Nanobody design against an Allisonella dCTP deaminase

The target is a dUMP-forming dCTP deaminase from Allisonella, possibly a single domain of the enzyme. Its site combines strand residues with neighboring loops and a short stretch of helix. All structures and binding outcomes here are computed predictions, not measurements.

Target sequence: MILSGREIERHLGHEISIEPFVKSRLNPNSYNLTLADELMIYDNHELDMKKENTGHLIKIPKDGYLLKPNTLYLGRTHEYTRTDCFVPMLEGRSSIGRLGLFIHVTAGFGDVGFNGYWTLEMFCVQPIRIYAGVEICQIYFHTVLGEADKYTHGKYQNNKGIQPSLLYKDFEKK

Starting nanobody: DVQLQASGGGSVQAGGSLRLSCVASQNVSDLIYAGWYRQVPGSQRERVALIGRESILYAGSVEGRFTISRDNAKNSIYLQMNNLKPEDSAVYYCRAFDSKIYWGQGTQVTVSS

The two are predicted to dock like this:
């Protein structure tokens, strides 16, 4: 089952945390999350799955930032979210996609117990000016049938900012 | 670990006021959020008010009557409770969150009609 917007609000400070919370961002079955004022670009154009790929931060000015095509931008939600007993899900918004700005939310299906800021993978098909504070995606919560293991030790847990890929850690099993 | 010390409870007549205080062992400016909860025997703890870095949330039953605030210099979180009603009688707990949940001990509020 999906929590209604009223149920999301009722669970705030209990099984759900959303900070900052603005009531007008509640939808009937979701909550709109906003774009923070920072982006990250990887320092090297060529990325390697087996290496830690470093990036640098860019501030989004009040009058907007012009995204260029053929460049991966990492953004983040402004909001911190947490859930103790629900599965958090992120979904894009069609109005954003119709401007040719494509937001991939890596964990469109989150685990119970995930907490942190969400990193957004952003790319555009043509130059587009973006603004901090735009309602860039939405979060909704599923109930879980049965007992669920919590996301307590995942590599992205307690994320506090834009987090570049940690895929290289999967290759360090040797 | 964050330790929380709640105080300020007591007995008042309906329509009265109380101010609850919660002193934290760590800087309250480092918390993601803090808040006040209340519990009557046999019930679950109810969220009363939350204060985050950028937002404040009140339960509908207390909105307009209660004010949550934070004093970073005193490492304290306050709940100003005005126009108290008998249904506000409960044990009040403060809570903090930075990546773990911390609870203070309760302080009793009793509102007589």
């Amino acid at each position: 089952m999906i929590l209604s917007g009223r149920e999301i609000e009722r669970h705030l400070g209990h099984e759900i945390s959303i900070e900052p919370f603005v009531k007008s961002r509640l939808n009937p079955n979701s909550y709109n999350l906003t774009l923070a004022d920072e982006l990250m670009i990887y320092d090297n154009h060529e990325l390697d799955m087996k290496k830690e790929n470093t990036g640098h931060l860019i501030k989004i000015p009040k009058d907007g930032y012009l995204l260029k095509p053929n460049t991966l931008y990492l953004g983040r939600t402004h909001e911190y979210t947490r859930t103790d007993c629900f599965v958090p899900m992120l979904e894009g918004r069609s109005s954003i996609g119709r401007l040719g700005l494509f937001i991939h939310v890596t964990a469109g299906f989150g685990d119970v117990g995930f907490n942190g800021y969400w990193t957004l993978e952003m790319f555009c098909v043509q130059p587009i000016r973006i603004y901090a504070g735009v309602e860039i995606c939405q979060i909704y919560f599923h109930t879980v049938l049965g007992e669920a293991d919590k996301y307590t030790h995942g590599k992205y847990q307690n994320n506090k900012g834009i987090q570049p890929s940690l895929l290289y850690k999967d290759f360090e099993k040797k | 670990d964050v330790q929380l010390q709640a105080s300020g409870g007591g007995s008042v007549q309906a329509g009265g006021s109380l101010r609850l205080s919660c002193v934290a062992s760590q800087n309250v400016s480092d918390l993601i959020y803090a808040g006040w909860y209340r519990q009557v025997p046999g019930s679950q703890r109810e969220r009363v008010a939350l204060i985050g870095r950028e937002s404040i949330l009140y339960a509908g039953s207390v909105e307009g009557r209660f004010t949550i605030s934070r004093d970073n210099a005193k490492n304290s979180i306050y709940l100003q409770m005005n126009n108290l009603k008998p249904e506000d009688s409960a044990v009040y707990y403060c809570r903090a969150f930075d990546s773990k949940i911390y609870w203070g001990q309760g302080t009793q509020v009793t509102v007589s009609s």

Residues are numbered sequentially along each chain, not by an antibody scheme. CDR1, CDR2 and CDR3 are the binder's variable loops, carried on its framework. Each trial alters the best design so far and is compared with it.

Problem: What does glutamate in place of Ile101, in the binder's CDR3, do?

Solution: Predicted affinity is essentially unchanged. Isoleucine rests against target Arg82, whereas glutamate only grazes it, despite their opposite charges. The starting design stays.

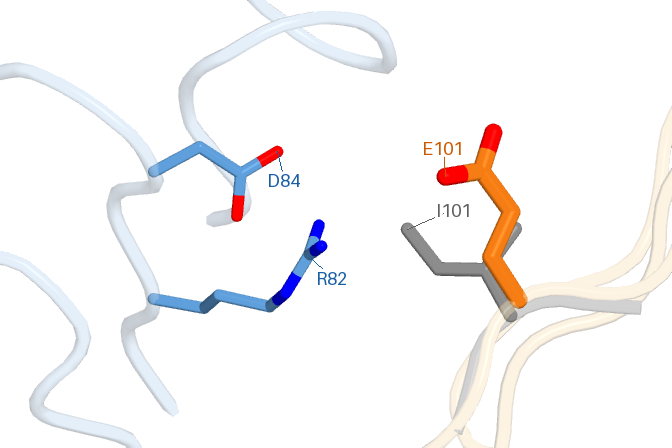
Glutamate in place of Ile101 near target Arg82 and Asp84, with the old side chain gray, the new orange and the target blue. Only one of the repeated predictions is pictured each time, with dashes for its possible hydrogen bonds; the text counts only contacts that most of the models share.

Problem: What about tyrosine in place of Ile101?

Solution: This is a predicted gain, and it is carried forward. Tyrosine trades the contact with target Arg82 for a faint one with target Asp84. Binder Arg95 also no longer lies close to Arg82, so relief of repulsion between positive charges may explain the benefit.

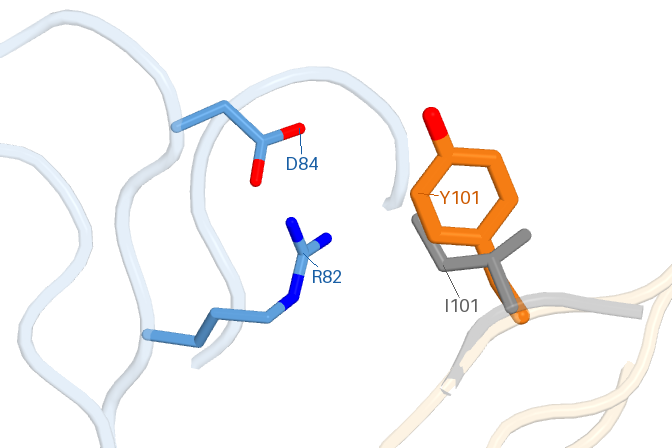
Tyrosine in place of Ile101, with target Arg82 and Asp84.

Problem: How does serine in place of Gly52, in CDR2, fare?

Solution: The predicted loss is large, and glycine stays. Glycine lightly brushes target Glu19, while the serine variant cannot be placed reliably on the target. The loop may need glycine's small size or backbone freedom, though no contacts are available to confirm this.

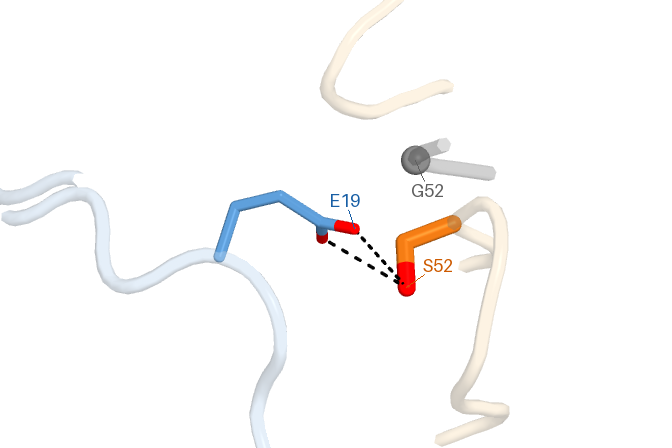
Serine in place of Gly52, with target Glu19.

Problem: What follows from tryptophan in place of Tyr33, in CDR1?

Solution: Predicted affinity rises, making this the best design so far. Tyrosine lies against target Ser17 and hydrogen-bonds to it. Tryptophan keeps a hydrogen bond there and rests on target Gly13, whose lack of a side chain plausibly suits a broad ring. Binder Tyr101 also settles against target Asp84 and hydrogen-bonds to it.

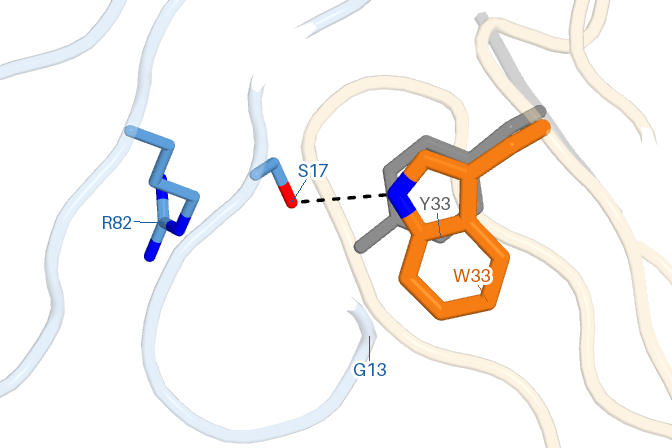
Tryptophan in place of Tyr33, with target Gly13, Ser17 and Arg82.

Problem: What is the effect of glycine in place of Leu57, in CDR2?

Solution: The predicted effect is negative, so leucine remains. It nestles against target Leu12 and Phe21, while glycine makes no lasting contact. Leaving this hydrophobic patch uncovered is the likely cost.

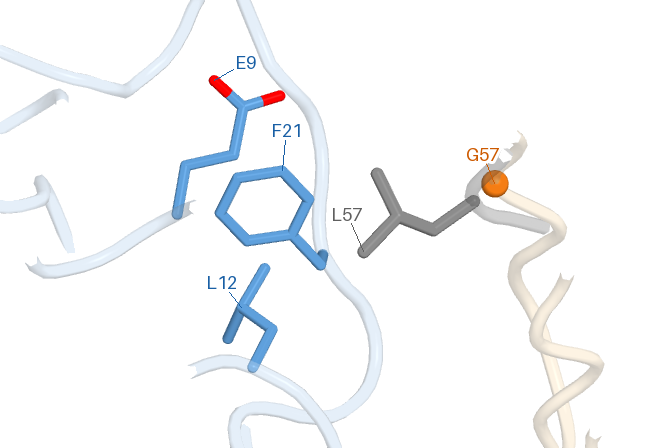
Glycine in place of Leu57, with target Glu9, Leu12 and Phe21.

Problem: How does leucine in place of Phe97, in CDR3, compare?

Solution: It is expected to enhance affinity and is kept. Phenylalanine touches target Tyr80 and Arg82, and leucine retains only Arg82. However, binder Tyr101 gains a hydrogen bond to Arg82, suggesting that the smaller side chain lets its neighbors fit better.

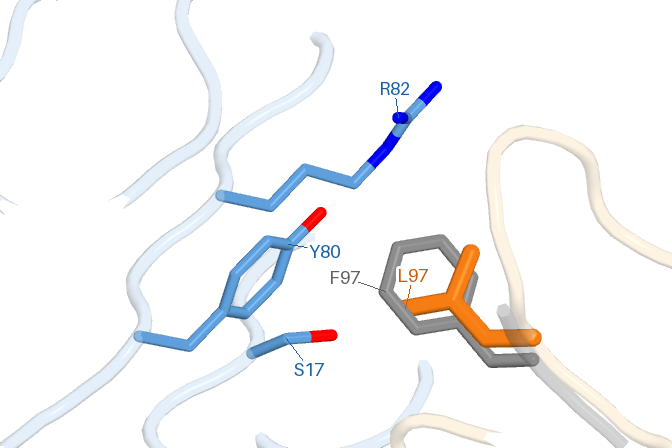
Leucine in place of Phe97, with target Ser17, Tyr80 and Arg82.

Problem: What happens with lysine in place of Tyr101?

Solution: Predicted affinity falls, and tyrosine stays. By now tyrosine lies against both target Arg82 and Asp84 and hydrogen-bonds to each. Lysine holds neither, perhaps because Arg82 repels it. Binder Arg95 also loses its hydrogen bond to the backbone of target Gly13.

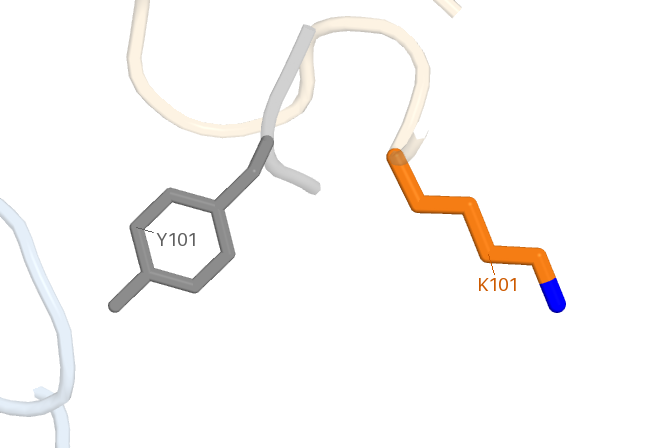
Lysine in place of Tyr101, with the old binder laid onto the new pose.

Problem: What does valine in place of Leu50, in CDR2, do?

Solution: The result is a predicted loss, and valine is dropped. Leucine only skims target Leu12 and Gly13, and the shorter valine has no stable contact. Binder Arg47, in the framework, loses its hydrogen bond to the backbone of target Glu9, so leucine may matter by supporting nearby residues.

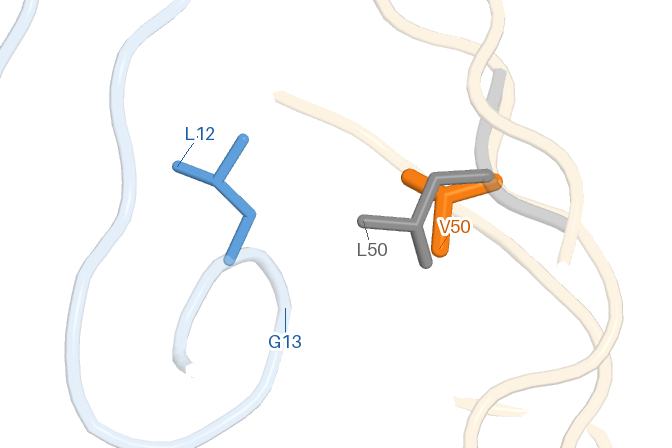
Valine in place of Leu50, with target Leu12 and Gly13.

Problem: How does tryptophan in place of Ser55, in CDR2, fare?

Solution: Predicted affinity falls sharply, so serine remains. It hydrogen-bonds to target Glu19 and the backbone of Phe21, while fitting against Pro20 and Phe21. With tryptophan, no dependable binding arrangement emerges. The bulky ring probably cannot fit this snug, polar position.

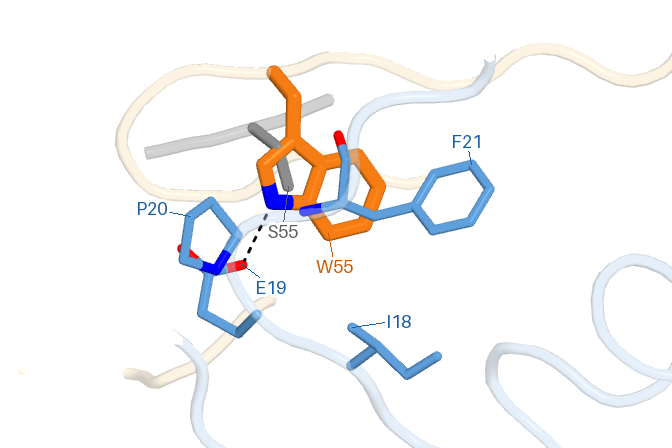
Tryptophan in place of Ser55, with target Ile18, Glu19, Pro20 and Phe21.

Problem: What follows from threonine in place of Ile32, in CDR1?

Solution: The predicted effect is strongly negative, and threonine is discarded. Isoleucine sits against target Glu19 and Tyr80, but the smaller, more polar threonine holds neither. Other contacts shift too: binder Trp33 and Arg95 lose target Gly13, and binder Leu97 leaves target Arg82. Isoleucine seems to help seat the whole interface.

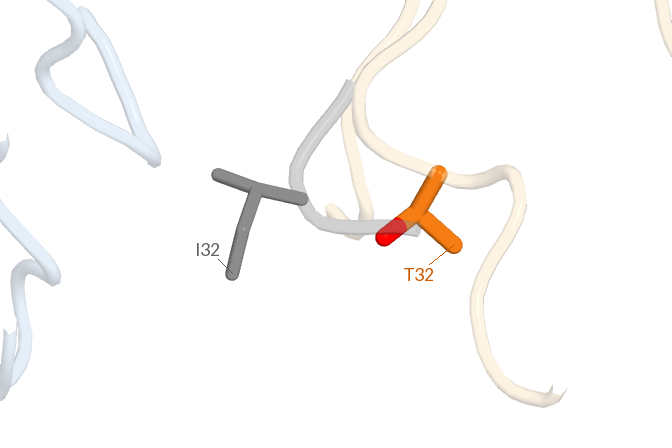
Threonine in place of Ile32, with the old binder laid onto the new pose.

Problem: And tyrosine in place of Ile32?

Solution: This is expected to reduce affinity greatly, so isoleucine stays. Tyrosine keeps target Tyr80 but exchanges Glu19 for Tyr117. Binder Arg53 loses its hydrogen bond to Tyr117, and binder Trp33 shifts from target Gly13 toward Ile18, giving up its hydrogen bond to Ser17. The ring apparently displaces useful contacts.

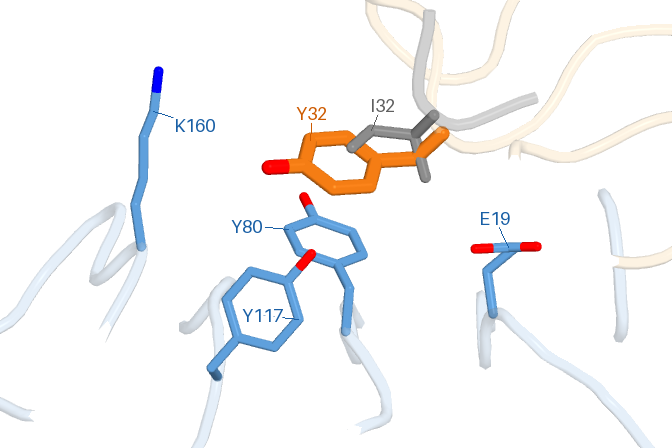
Tyrosine in place of Ile32, with target Glu19, Tyr80, Tyr117 and Lys160.

Problem: What is the effect of asparagine in place of Asp98, in CDR3?

Solution: The predicted effect is neutral, and aspartate stays. Both residues make only glancing contact with target Tyr80, so the charge here appears to matter little.

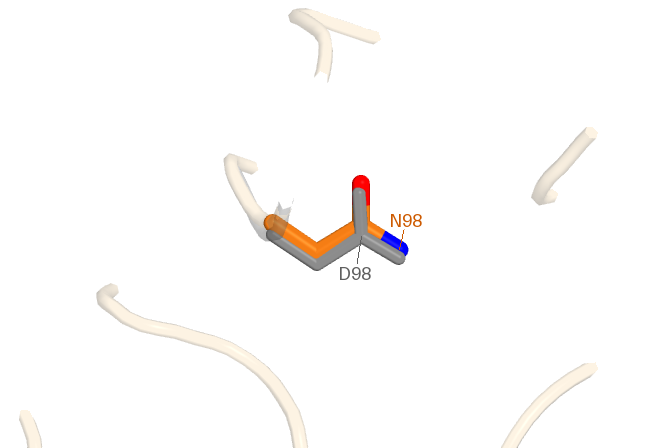
Asparagine in place of Asp98 on the binder.

Problem: How does isoleucine in place of Leu97 compare?

Solution: Predicted affinity falls, and leucine is retained. Isoleucine contacts target Gly13 instead of Arg82, while binder Trp33 loses its hydrogen bond to target Ser17. The two side chains are equal in size, so branching nearer the backbone is the likely problem.

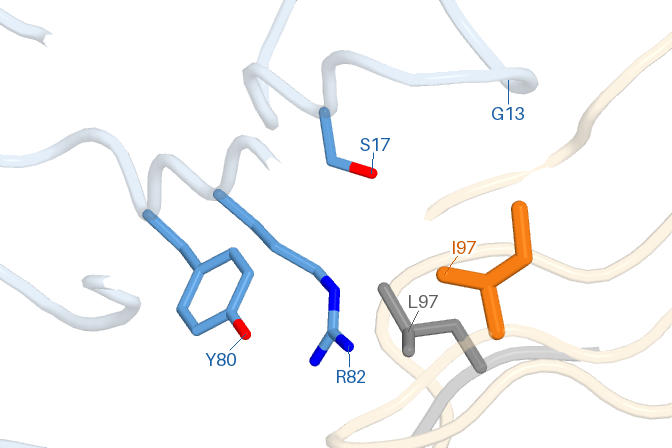
Isoleucine in place of Leu97, with target Gly13, Ser17, Tyr80 and Arg82.

Problem: What happens with glutamate in place of Trp33?

Solution: A large predicted loss follows, and tryptophan stays. Glutamate gives up the contact with target Gly13 and the hydrogen bond to Ser17, which it now only brushes. Binder Tyr37, Arg47 and Leu57 lose contacts too. A flexible, charged side chain seems a poor replacement for an aromatic surface.

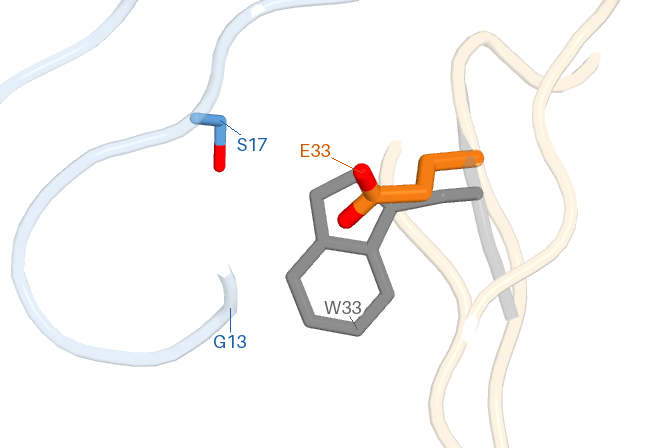
Glutamate in place of Trp33, with target Gly13 and Ser17.

Problem: What does isoleucine in place of Tyr101, restoring the starting residue, do?

Solution: It is expected to reduce affinity and is not kept. Isoleucine scarcely reaches target Arg82 and Asp84, and it lacks the hydroxyl that probably lets tyrosine hydrogen-bond to both.

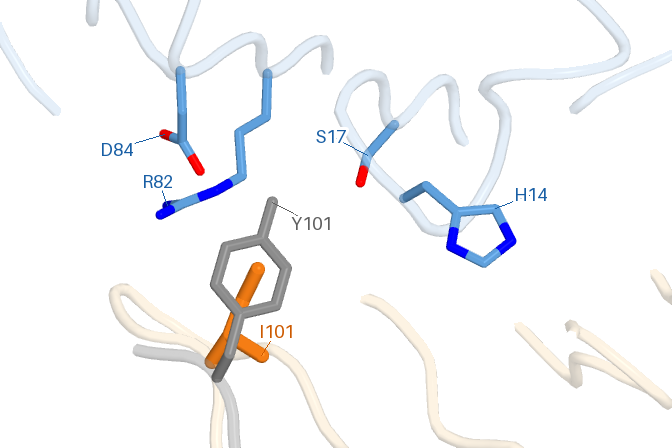
Isoleucine in place of Tyr101, with target His14, Ser17, Arg82 and Asp84.

Problem: How does lysine in place of Arg95, in CDR3, fare?

Solution: Predicted affinity holds about level, and arginine stays. Either residue donates a hydrogen bond to the backbone of target Gly13. Binder Tyr101 adds one to the backbone of target His14, without evident benefit.

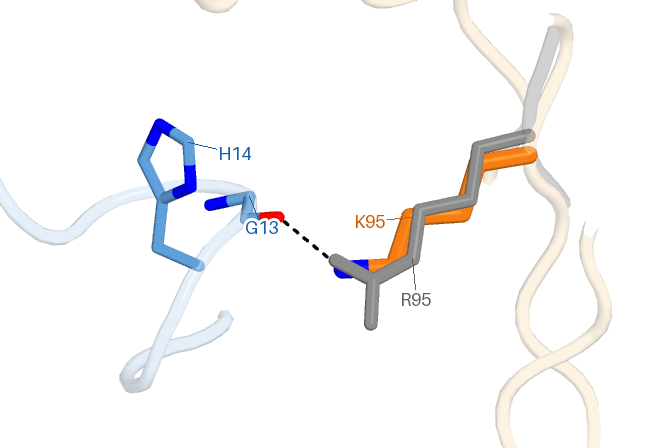
Lysine in place of Arg95, with target Gly13 and His14.

Problem: What follows from aspartate in place of Ser99, in CDR3?

Solution: There is no clear predicted change, so serine remains. Both hydrogen-bond to target Arg82 through their own backbone, which likely explains why the side chain matters little.

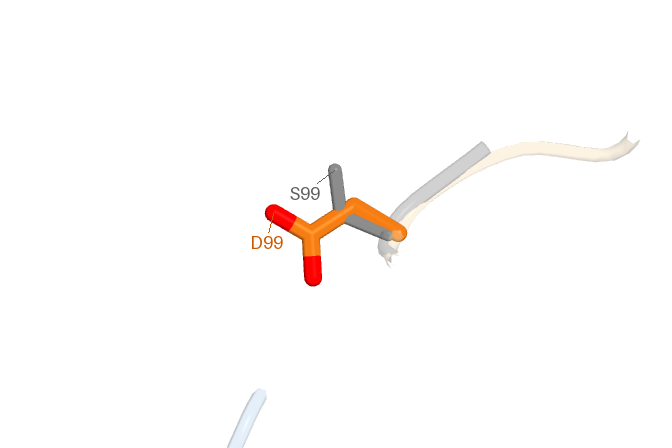
Aspartate in place of Ser99 on the binder.

The best design overall carries tryptophan in place of Tyr33, leucine in place of Phe97 and tyrosine in place of Ile101. Its predicted gain over the start is large, and its interface is modelled with confidence.

Final nanobody: DVQLQASGGGSVQAGGSLRLSCVASQNVSDLIWAGWYRQVPGSQRERVALIGRESILYAGSVEGRFTISRDNAKNSIYLQMNNLKPEDSAVYYCRALDSKYYWGQGTQVTVSS

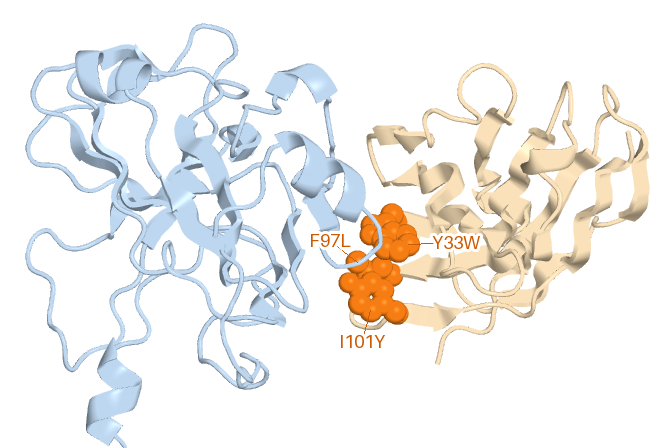
The final complex, with the target pale blue, the binder pale orange and side chains that differ from the start as orange spheres.

Against this target, the predictions favor a medium hydrophobic side chain at binder position 32, against target Glu19 and Tyr80, and a broad aromatic hydrogen-bond donor at 33, over target Gly13 and Ser17. In CDR2 they favor glycine at 52, a small polar serine at 55, and leucines at 50 and 57, the latter covering target Leu12 and Phe21. In CDR3 they favor leucine at 97 and tyrosine at 101 around target Arg82 and Asp84, with arginine or lysine at 95 reaching the Gly13 backbone. Binder Tyr37, Arg47, Arg53 and Glu54 also contribute hydrogen bonds, though no trial varies them.

Positions 98 and 99 tolerate the modest changes tried. The predictions argue against added bulk at 32, 52 or 55, smaller residues at 32, 50 or 57, glutamate at 33, isoleucine at 97, and lysine or isoleucine at 101.